# Nanobody design against a clostridial DUF1858 protein

The target is a DUF1858 domain-containing protein from Clostridia, and the sequence used here may be one domain of it.

Target sequence: MLIQSNMTLLSIVGEYPQTESVFREYDDVVGDCLLCKNLFDTVEFVSKEYPIDEEDLLCKLNEAVEKDVPQDF

The site spans helices and adjoining loops. The binder is a 119-residue nanobody (VHH), numbered sequentially along its chain rather than by an antibody scheme.

Starting design: QVQLVESGGGLVQAGGSLRLSCAASGIDLADANNGWYRQAPGKERELVAGIYKGDGRTYYADSVKGRFTISRDNAKNTVYLQMNSLKPEDTAVYYCAAVDVGYRLHIYWGQGTQVTVSS

Computed backbone of the complex, before any changes:
């Protein structure tokens, strides 16, 4: 998988902008803006800090990257 | 529009210190999460230090903890990286970043400043 648990949220959204929408799905669970408050934290860290399933988050992130394979332009 | 200008890089002996500055225009750094990245030859860009908007909570990569300090001067719209006890492995181009999360995330990058640490 391209996205791993030791990567920071910033490195993920910086490399794969399409992952922004995945992180925003978790704002309700966090009760705040996850990207605002935890931008420099790893996926592993936020999965321990909040009620977020690490494997589920990684799956959604990697699906977003793989799903965003460009169609013919 | 938005400009980030890094300064303070250069050549320094191992064990020495440098202070990097990142002056911003077109964006208020107080309203952004700010970071310093570095990229050594043949390596990917890595986050070295960060400072959050609002409360100013900080982040440091394990490789620089205790040696580097990030700070922000809102009156000067400038972010600093104080680098102490420099090692040859700190040699890299250092980039300032400003991240405006808002309703849609925007990342602004500086052009980079070279830091070279000789042994």
């Amino acid at each position: 998988m391209l996205i791993q648990s030791n990567m920071t949220l910033l490195s993920i959204v910086g490399e794969y902008p399409q992952t922004e929408s995945v992180f925003r799905e978790y704002d309700d669970v966090v009760g705040d803006c996850l990207l605002c408050k935890n931008l420099f934290d790893t996926v592993e860290f936020v999965s321990k800090e909040y009620p977020i399933d690490e494997e589920d988050l990684l799956c959604k992130l990697n699906e977003a990257v793989e799903k965003d394979v460009p169609q013919d332009f | 529009q938005v400009q980030l200008v890094e300064s303070g890089g250069g050549l320094v002996q191992a064990g020495g210190s440098l202070r990097l500055s990142c002056a911003a225009s077109g964006i208020d750094l107080a309203d952004a999460n700010n970071g310093w990245y570095r990229q050594a030859p043949g390596k990917e860009r890595e986050l070295v230090a960060g400072i959050y908007k609002g409360d100013g909570r900080t982040y440091y990569a394990d490789s620089v903890k205790g040696r580097f300090t990030i700070s922000r001067d809102n009156a000067k719209n400038t972010v600093y990286l104080q680098m102490n006890s420099l090692k040859p492995e700190d040699t890299a181009v250092y980039y300032c970043a400003a991240v405006d999360v808002g309703y849609r995330l925007h990342i602004y990058w500086g052009q980079g400043t070279q830091v070279t640490v000789s042994s």

The target's helices contribute L10, V13, G14, E20, R24, L35, C36 and K37 to the site, and its loops add D32, C33, N38, L39, F40 and D41. Every structure and binding outcome here is a computed prediction, not an assay result. Each candidate is made from the baseline, the best design so far, and compared with it.

## 1. N33→P and V101→T

With N33→P and V101→T on the binder, predicted affinity falls sharply relative to the baseline. In the starting design, N33 in CDR1 hydrogen-bonds to the backbone of target C36 and rests against L39 and F40. V101 in CDR3 lies against target L35 and C36, while its backbone bonds to R24.

The variant cannot be placed reliably on the target. Proline has no hydrogen-bond donor and restricts the backbone, so it may disrupt CDR1, but the edits are not tested separately. Neither is kept.

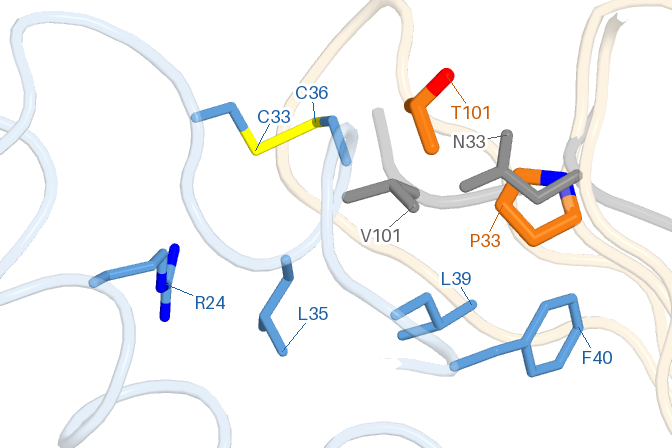
N33→P and V101→T near target R24, C36, L39 and F40, with old side chains in gray, new ones in orange and target residues in blue. In every panel, a dashed line is a polar contact in that particular model; the text follows the consensus of the predictions, so the two can differ.

## 2. G54→V, V101→T, Y103→R and L105→F

The predicted affinity of the G54→V, V101→T, Y103→R and L105→F variant comes out ahead of the baseline. In CDR3, F105 keeps leucine's contacts with target V13 and E20, including the backbone hydrogen bond to E20, and also reaches L10. T101 retains valine's contacts and adds target L39.

Binder position 54 in CDR2 still has no stable partner, position 103 still only grazes target E20 and R24, and N33 loses its bond to target C36. Fuller coverage of the hydrophobic surface may explain the gain. All four edits enter the baseline.

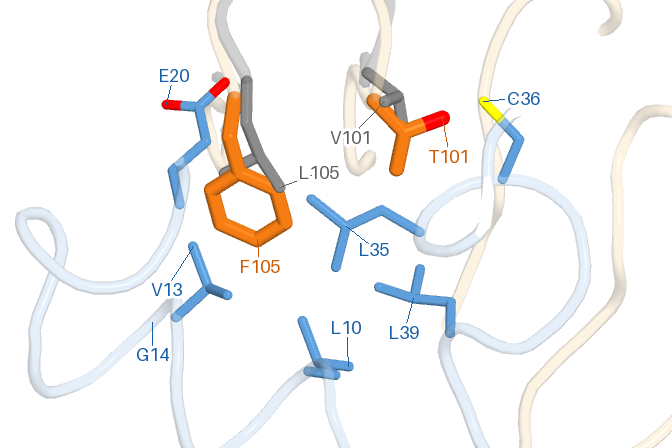
L105→F and V101→T beside target L10, V13, E20, L35, C36 and L39.

## 3. Y59→R and F105→Y

The Y59→R and F105→Y variant is predicted to bind far more weakly than the baseline. R59 in CDR2 stays against target F40 and forms a salt bridge with D41, but binder R57 loses its own bridge to that residue. Y105 trades target L10 for L35 and gives up the backbone bond to E20.

Binder I107 gains target G14, while T101 loses its bond to target R24. The new salt bridge may merely replace an old one, and tyrosine's hydroxyl may displace the ring from its hydrophobic seat. Both edits are dropped.

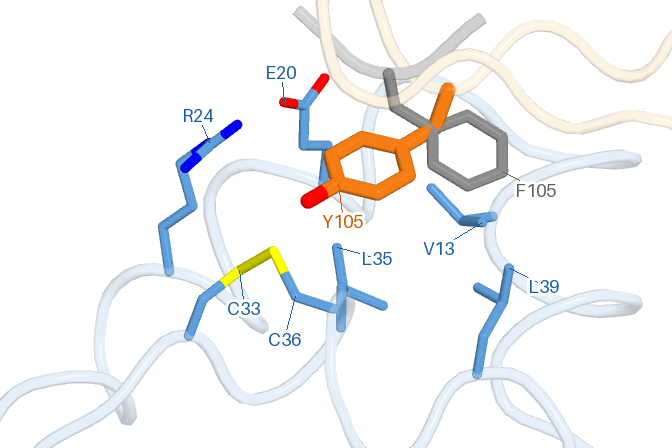
F105→Y among target V13, E20, R24, L35 and L39.

## 4. Y52→A and V99→A

For Y52→A and V99→A, computed binding to the target is much weaker. Y52 in CDR2 lies along target K37 through F40 and hydrogen-bonds to the backbone of L39 and F40, whereas alanine only brushes F40. V99 in CDR3 covers target L10 and L39, and A99 scarcely reaches L39.

Binder F105 picks up target L39, apparently too little to make up for so much lost packing. The baseline stands.

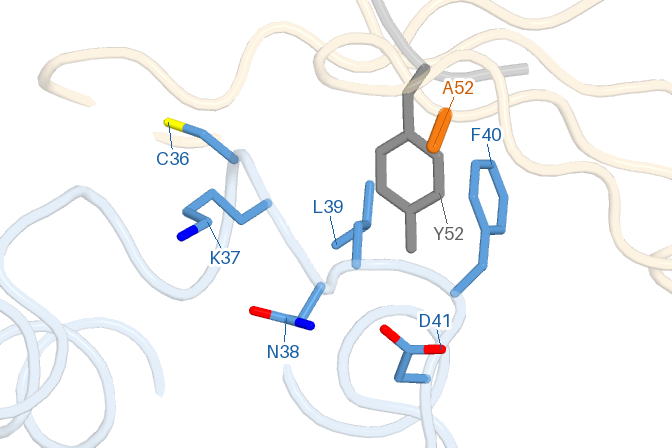
Y52→A beside the target stretch from C36 to D41.

## 5. N33→D and F105→D

The N33→D and F105→D variant's modelled grip on the target is far looser than before, and no dependable complex emerges. In the baseline, binder N33 sits against target L39 and F40, and F105 against target L10, V13 and E20. Burying carboxylates on these largely nonpolar surfaces is probably costly, and E20 could repel the new D105. Neither edit carries forward.

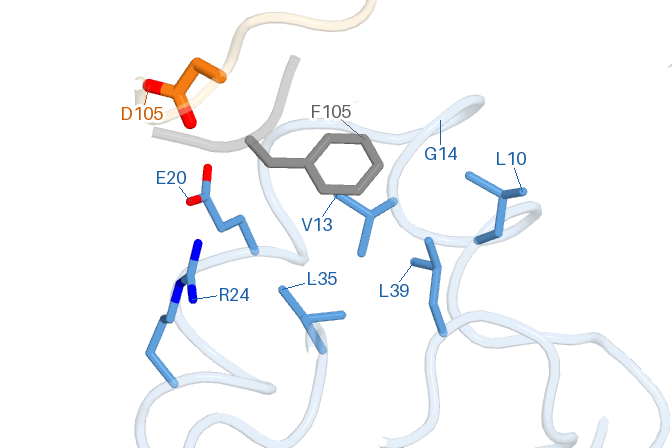
F105→D, overlaid on the baseline's pose, near target L10, V13, G14 and E20.

## 6. G50→I and I107→R

Introducing G50→I and I107→R into the binder greatly decreases its predicted affinity. In the baseline, G50 in CDR2 lies just within reach of target F40, and I107 in CDR3 rests on target L10.

The variant's binding geometry is uncertain. Isoleucine might crowd a space that suits glycine, or arginine might bring charge too close to a hydrophobic contact. Both edits are discarded.

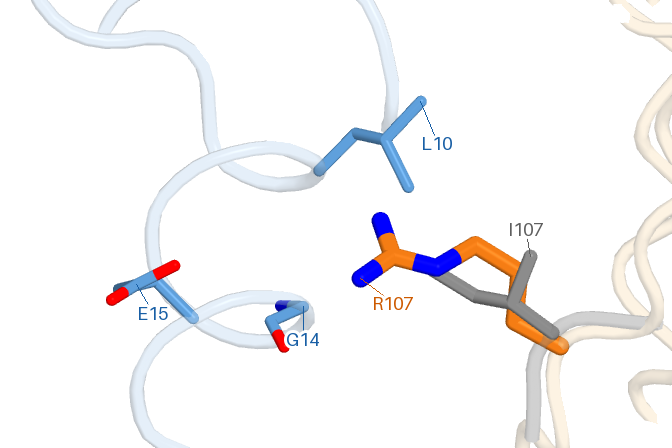
I107→R, overlaid on the baseline's pose, near target L10, G14 and E15.

## 7. G102→R and H106→I

With G102→R and H106→I in CDR3, predicted affinity decreases relative to the baseline. G102 hydrogen-bonds through its backbone to target R24, whereas R102 only skims R24 and C36. Binder position 106 makes no lasting contact in either form.

Binder N33 regains its bond to target C36 and F105 adds target G14, so the contact changes are mixed. The cost could lie in the lost bond or in an effect of I106 on loop shape. The baseline is unchanged.

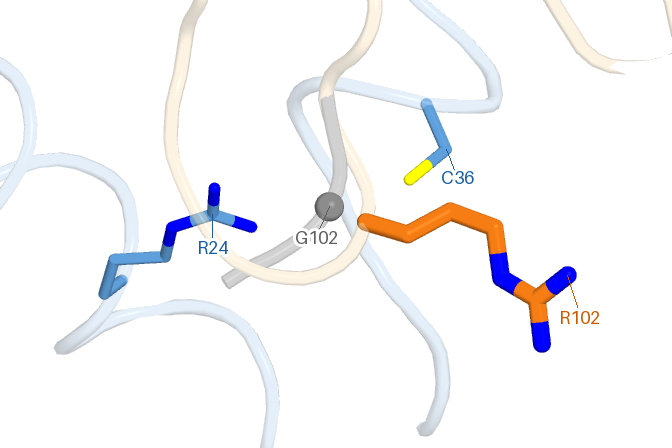
G102→R next to target R24 and C36.

## 8. R103→L and F105→W

The predicted affinity of the R103→L and F105→W variant comes out far behind the baseline, with no trustworthy bound structure. Binder R103 is peripheral, just touching target E20 and R24, while F105 fits against target L10, V13 and E20. Tryptophan may be too bulky there, though removing a positive charge near E20 could also matter. Neither edit is kept.

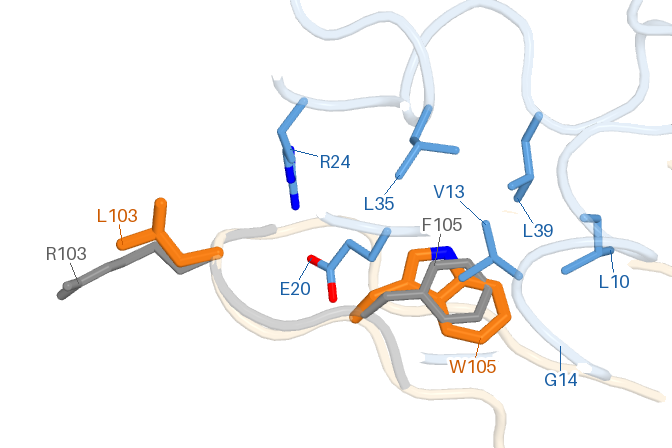
F105→W and R103→L with target L10, V13, E20 and R24.

## 9. V99→I and G102→R

The V99→I and G102→R variant is predicted to bind more tightly than the baseline. Larger by one carbon, I99 holds target L10 and L39 and extends to F40. As in candidate 7, R102 loses the bond to target R24, N33 bonds to target C36, and F105 reaches target G14. Framework Y37 loses contact with target L10.

The two candidates share G102→R and the same baseline, so their difference suggests that I99 fills hydrophobic space usefully, that I106 is harmful, or both. V99→I and G102→R join the baseline.

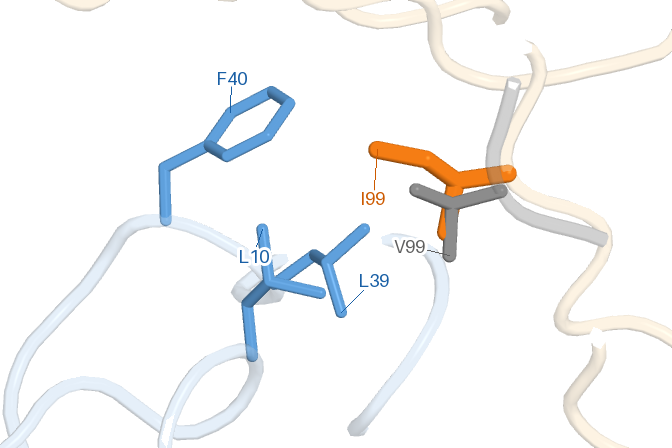
V99→I beside target L10, L39 and F40.

## 10. N33→F, N34→G, Y52→F and R104→L

For N33→F, N34→G, Y52→F and R104→L together, computed binding is much weaker, and the binder finds no convincing placement. Phenylalanine cannot make the side-chain hydrogen bonds available to N33 or Y52, both of which bond to the target backbone in the baseline.

Binder N34 only grazes target F40, and R104 only grazes target E20 and R24, although glycine could loosen CDR1. The loss cannot be assigned to any one edit, and all four are dropped.

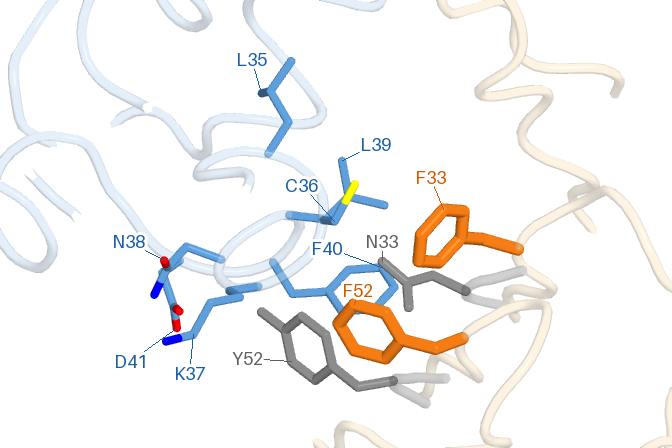
Y52→F and N33→F along target residues L35 to D41.

## 11. N33→S and F105→W

The N33→S and F105→W variant's predicted grip is looser than the baseline's. The shorter S33 loses the bond to target C36 and makes only glancing contact with L39 and F40. W105 gains target L39 but loses G14 and the backbone bond to E20, suggesting that the larger ring sits differently.

Elsewhere, binder I99 leaves target F40, V54 and R102 settle against target C36, and R102 forms a salt bridge with target D32. These gains appear insufficient, and the baseline stays.

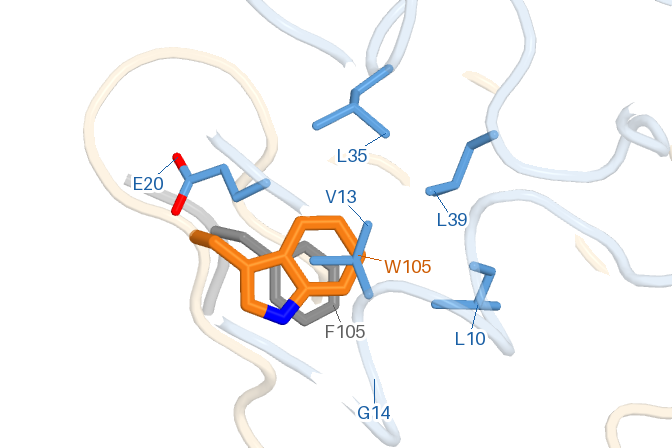
F105→W among target L10, V13, G14, E20 and L39.

## 12. A32→Y, R102→P, R103→Y and I107→M

Introducing A32→Y, R102→P, R103→Y and I107→M sharply decreases predicted affinity. P102 lies against target C33, L35 and C36 and makes a backbone bond to R24. The Y103 backbone bonds to target E20, and V54 meets target K37. Neither Y32 nor M107 holds a steady contact.

Against those gains, binder T101 loses its hold on target R24 and L35, and N33 loses its bond to target C36. Proline may reshape CDR3 at its neighbor's expense. None of the edits is carried forward.

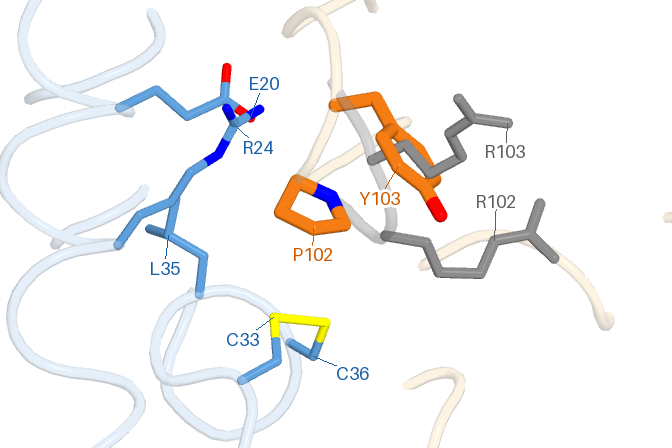
R102→P and R103→Y near target E20, R24, C33, L35 and C36.

## 13. A32→Y and K53→A

With A32→Y in CDR1 and K53→A in CDR2, predicted affinity increases relative to the baseline. Neither position engages the target consistently before or after, so the contacts do not explain the result. An indirect effect on loop shape or charge is possible. Both edits enter the baseline.

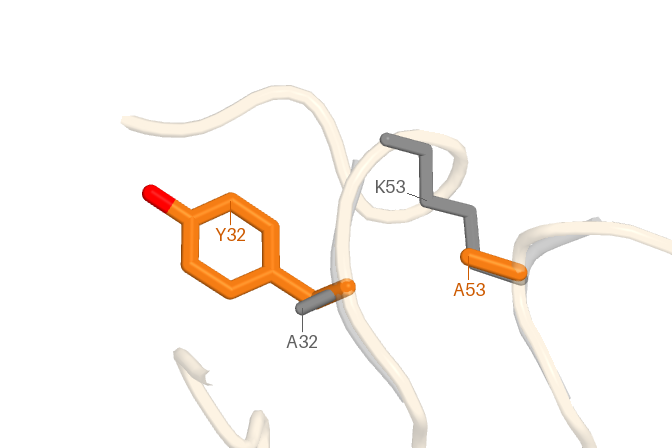
A32→Y and K53→A on the binder, with no target residue close enough to be drawn.

## 14. N34→M and R104→Q

The predicted affinity of the N34→M and R104→Q variant comes out about even with the baseline. M34 brushes target F40 as asparagine does, and Q104 keeps a faint contact with target E20 while leaving R24. Both positions lie at the margin of the interface, which may explain their tolerance. Binder R102 gains a salt bridge to target D32 without a clear net benefit, and the baseline is retained.

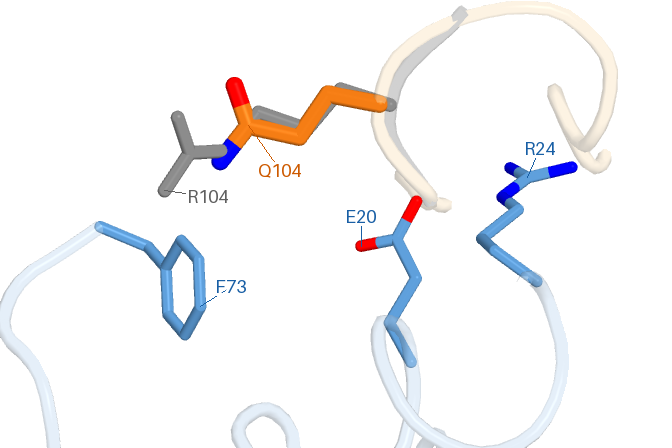
R104→Q with target E20, R24 and F73.

## 15. I51→W and D100→E

The I51→W and D100→E variant is predicted to bind more tightly than the baseline. Position 51 in CDR2 only skims target F40 with either side chain, and position 100 in CDR3 has no steady target partner.

The contacts change elsewhere. Binder V54 meets target C36 and R102 bridges to target D32, while N33 loses its bond to target C36 and R57 its bridge to target D41. The loops may be settling differently, but this exchange does not clearly account for the gain. Both edits are kept.

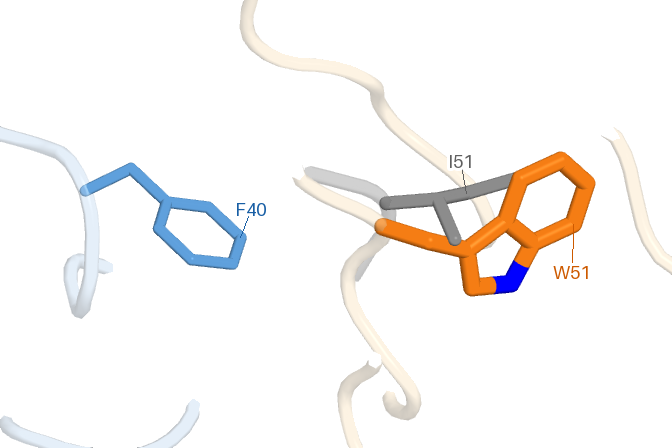
I51→W near target F40.

## 16. N33→F and W51→I

For N33→F and W51→I, computed binding is far weaker. F33 touches target C36, L39 and F40, where asparagine meets only L39. The restored I51 remains marginal to target F40, and binder V54 loses target C36.

The ring at position 33 may crowd the interface despite its added contacts, although undoing an edit from candidate 15 could also contribute. The baseline keeps N33 and W51.

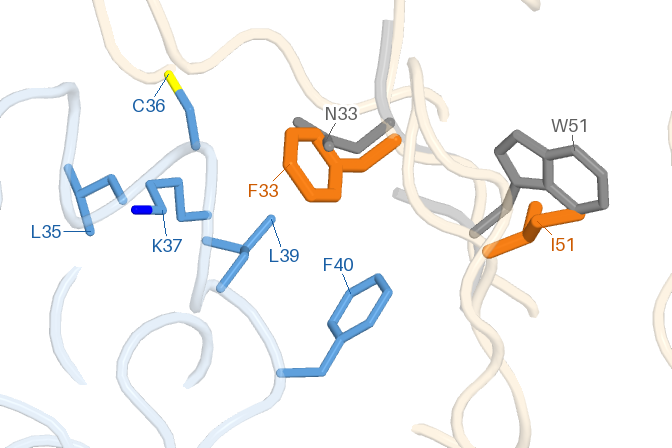
N33→F and W51→I beside target L35, C36, K37, L39 and F40.

## 17. T101→V and F105→P

The T101→V and F105→P variant's modelled grip is looser than before. V101, similar in shape to threonine, reproduces its contacts. P105 still touches target V13 and E20 but loses L10, G14 and the backbone bond to E20, and binder V54 leaves target C36.

Proline lacks both phenylalanine's reach and a backbone NH, making it the likelier cause. Neither edit is adopted.

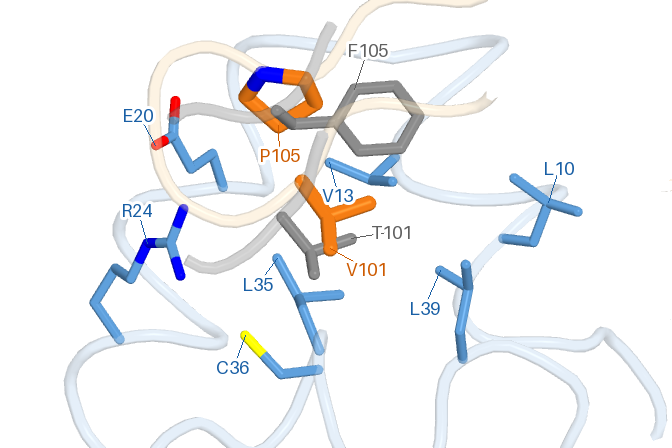
T101→V and F105→P with target L10, V13, E20, R24, L35 and C36.

## 18. T101→E and F105→T

Introducing T101→E and F105→T greatly decreases expected affinity. E101 keeps only target L39, losing L35, C36 and the backbone bond to R24. T105 keeps only target V13. Binder I99 regains target F40, but V54 and R102 leave target C36, and the salt bridge to D32 breaks.

A charge on a nonpolar patch and a small side chain in place of a ring probably weaken CDR3's hold together. Both edits are dropped.

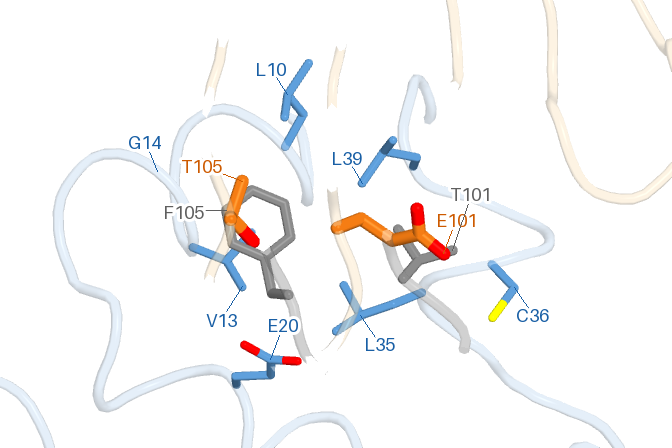
F105→T and T101→E among target L10, V13, E20, L35, C36 and L39.

## The resulting design and what the target wants

Candidate 15 is the best design overall, with a confidently modelled interface and predicted binding far better than that of the start. It carries A32→Y, I51→W, K53→A, G54→V, V99→I, D100→E, V101→T, G102→R, Y103→R and L105→F.

Final design: QVQLVESGGGLVQAGGSLRLSCAASGIDLADYNNGWYRQAPGKERELVAGWYAVDGRTYYADSVKGRFTISRDNAKNTVYLQMNSLKPEDTAVYYCAAIETRRRFHIYWGQGTQVTVSS

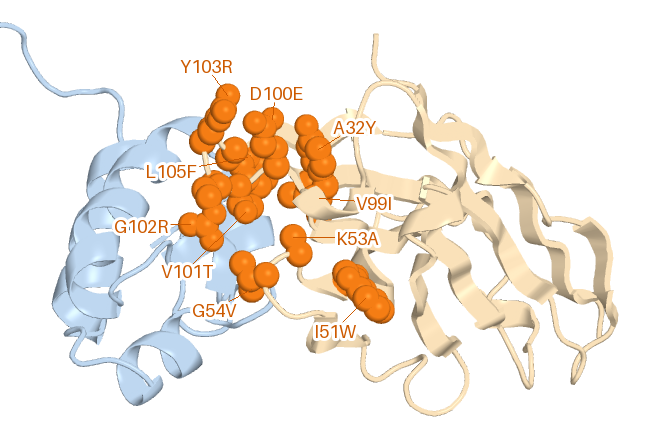
The whole final complex, with the target in pale blue, the binder in pale orange and side chains that differ from the start as orange spheres.

The predictions favor close hydrophobic packing secured by hydrogen bonds involving the backbone. Because the edits come in groups, preferences at single positions remain inferences.

In CDR3, they favor phenylalanine at 105 against target L10, V13, G14 and E20, with its backbone bonded to E20. Position 99 suits a branched hydrophobic residue such as isoleucine over target L10 and L39. Position 101 suits a compact, branched threonine, or possibly valine, against target L35, C36 and L39, with its backbone bonded to R24. Arginine at 102 can pair with target D32, though that bridge alone does not signal a gain.

On the target's K37 to D41 stretch, the predictions favor tyrosine at binder position 52 for both packing and hydrogen bonds. Binder L47 and Y59 flank target F40, R57 bonds to the backbone of target K37, and V54 meets target C36. A modest, neutral asparagine at binder position 33 fits beside target L39.

The predictions disfavor trimming binder positions 52 and 99 to alanine, placing charge at 33, 101, 105 or 107, and replacing N33 or F105, even with larger aromatic residues. Added contacts are a poor guide to predicted affinity when they displace existing ones.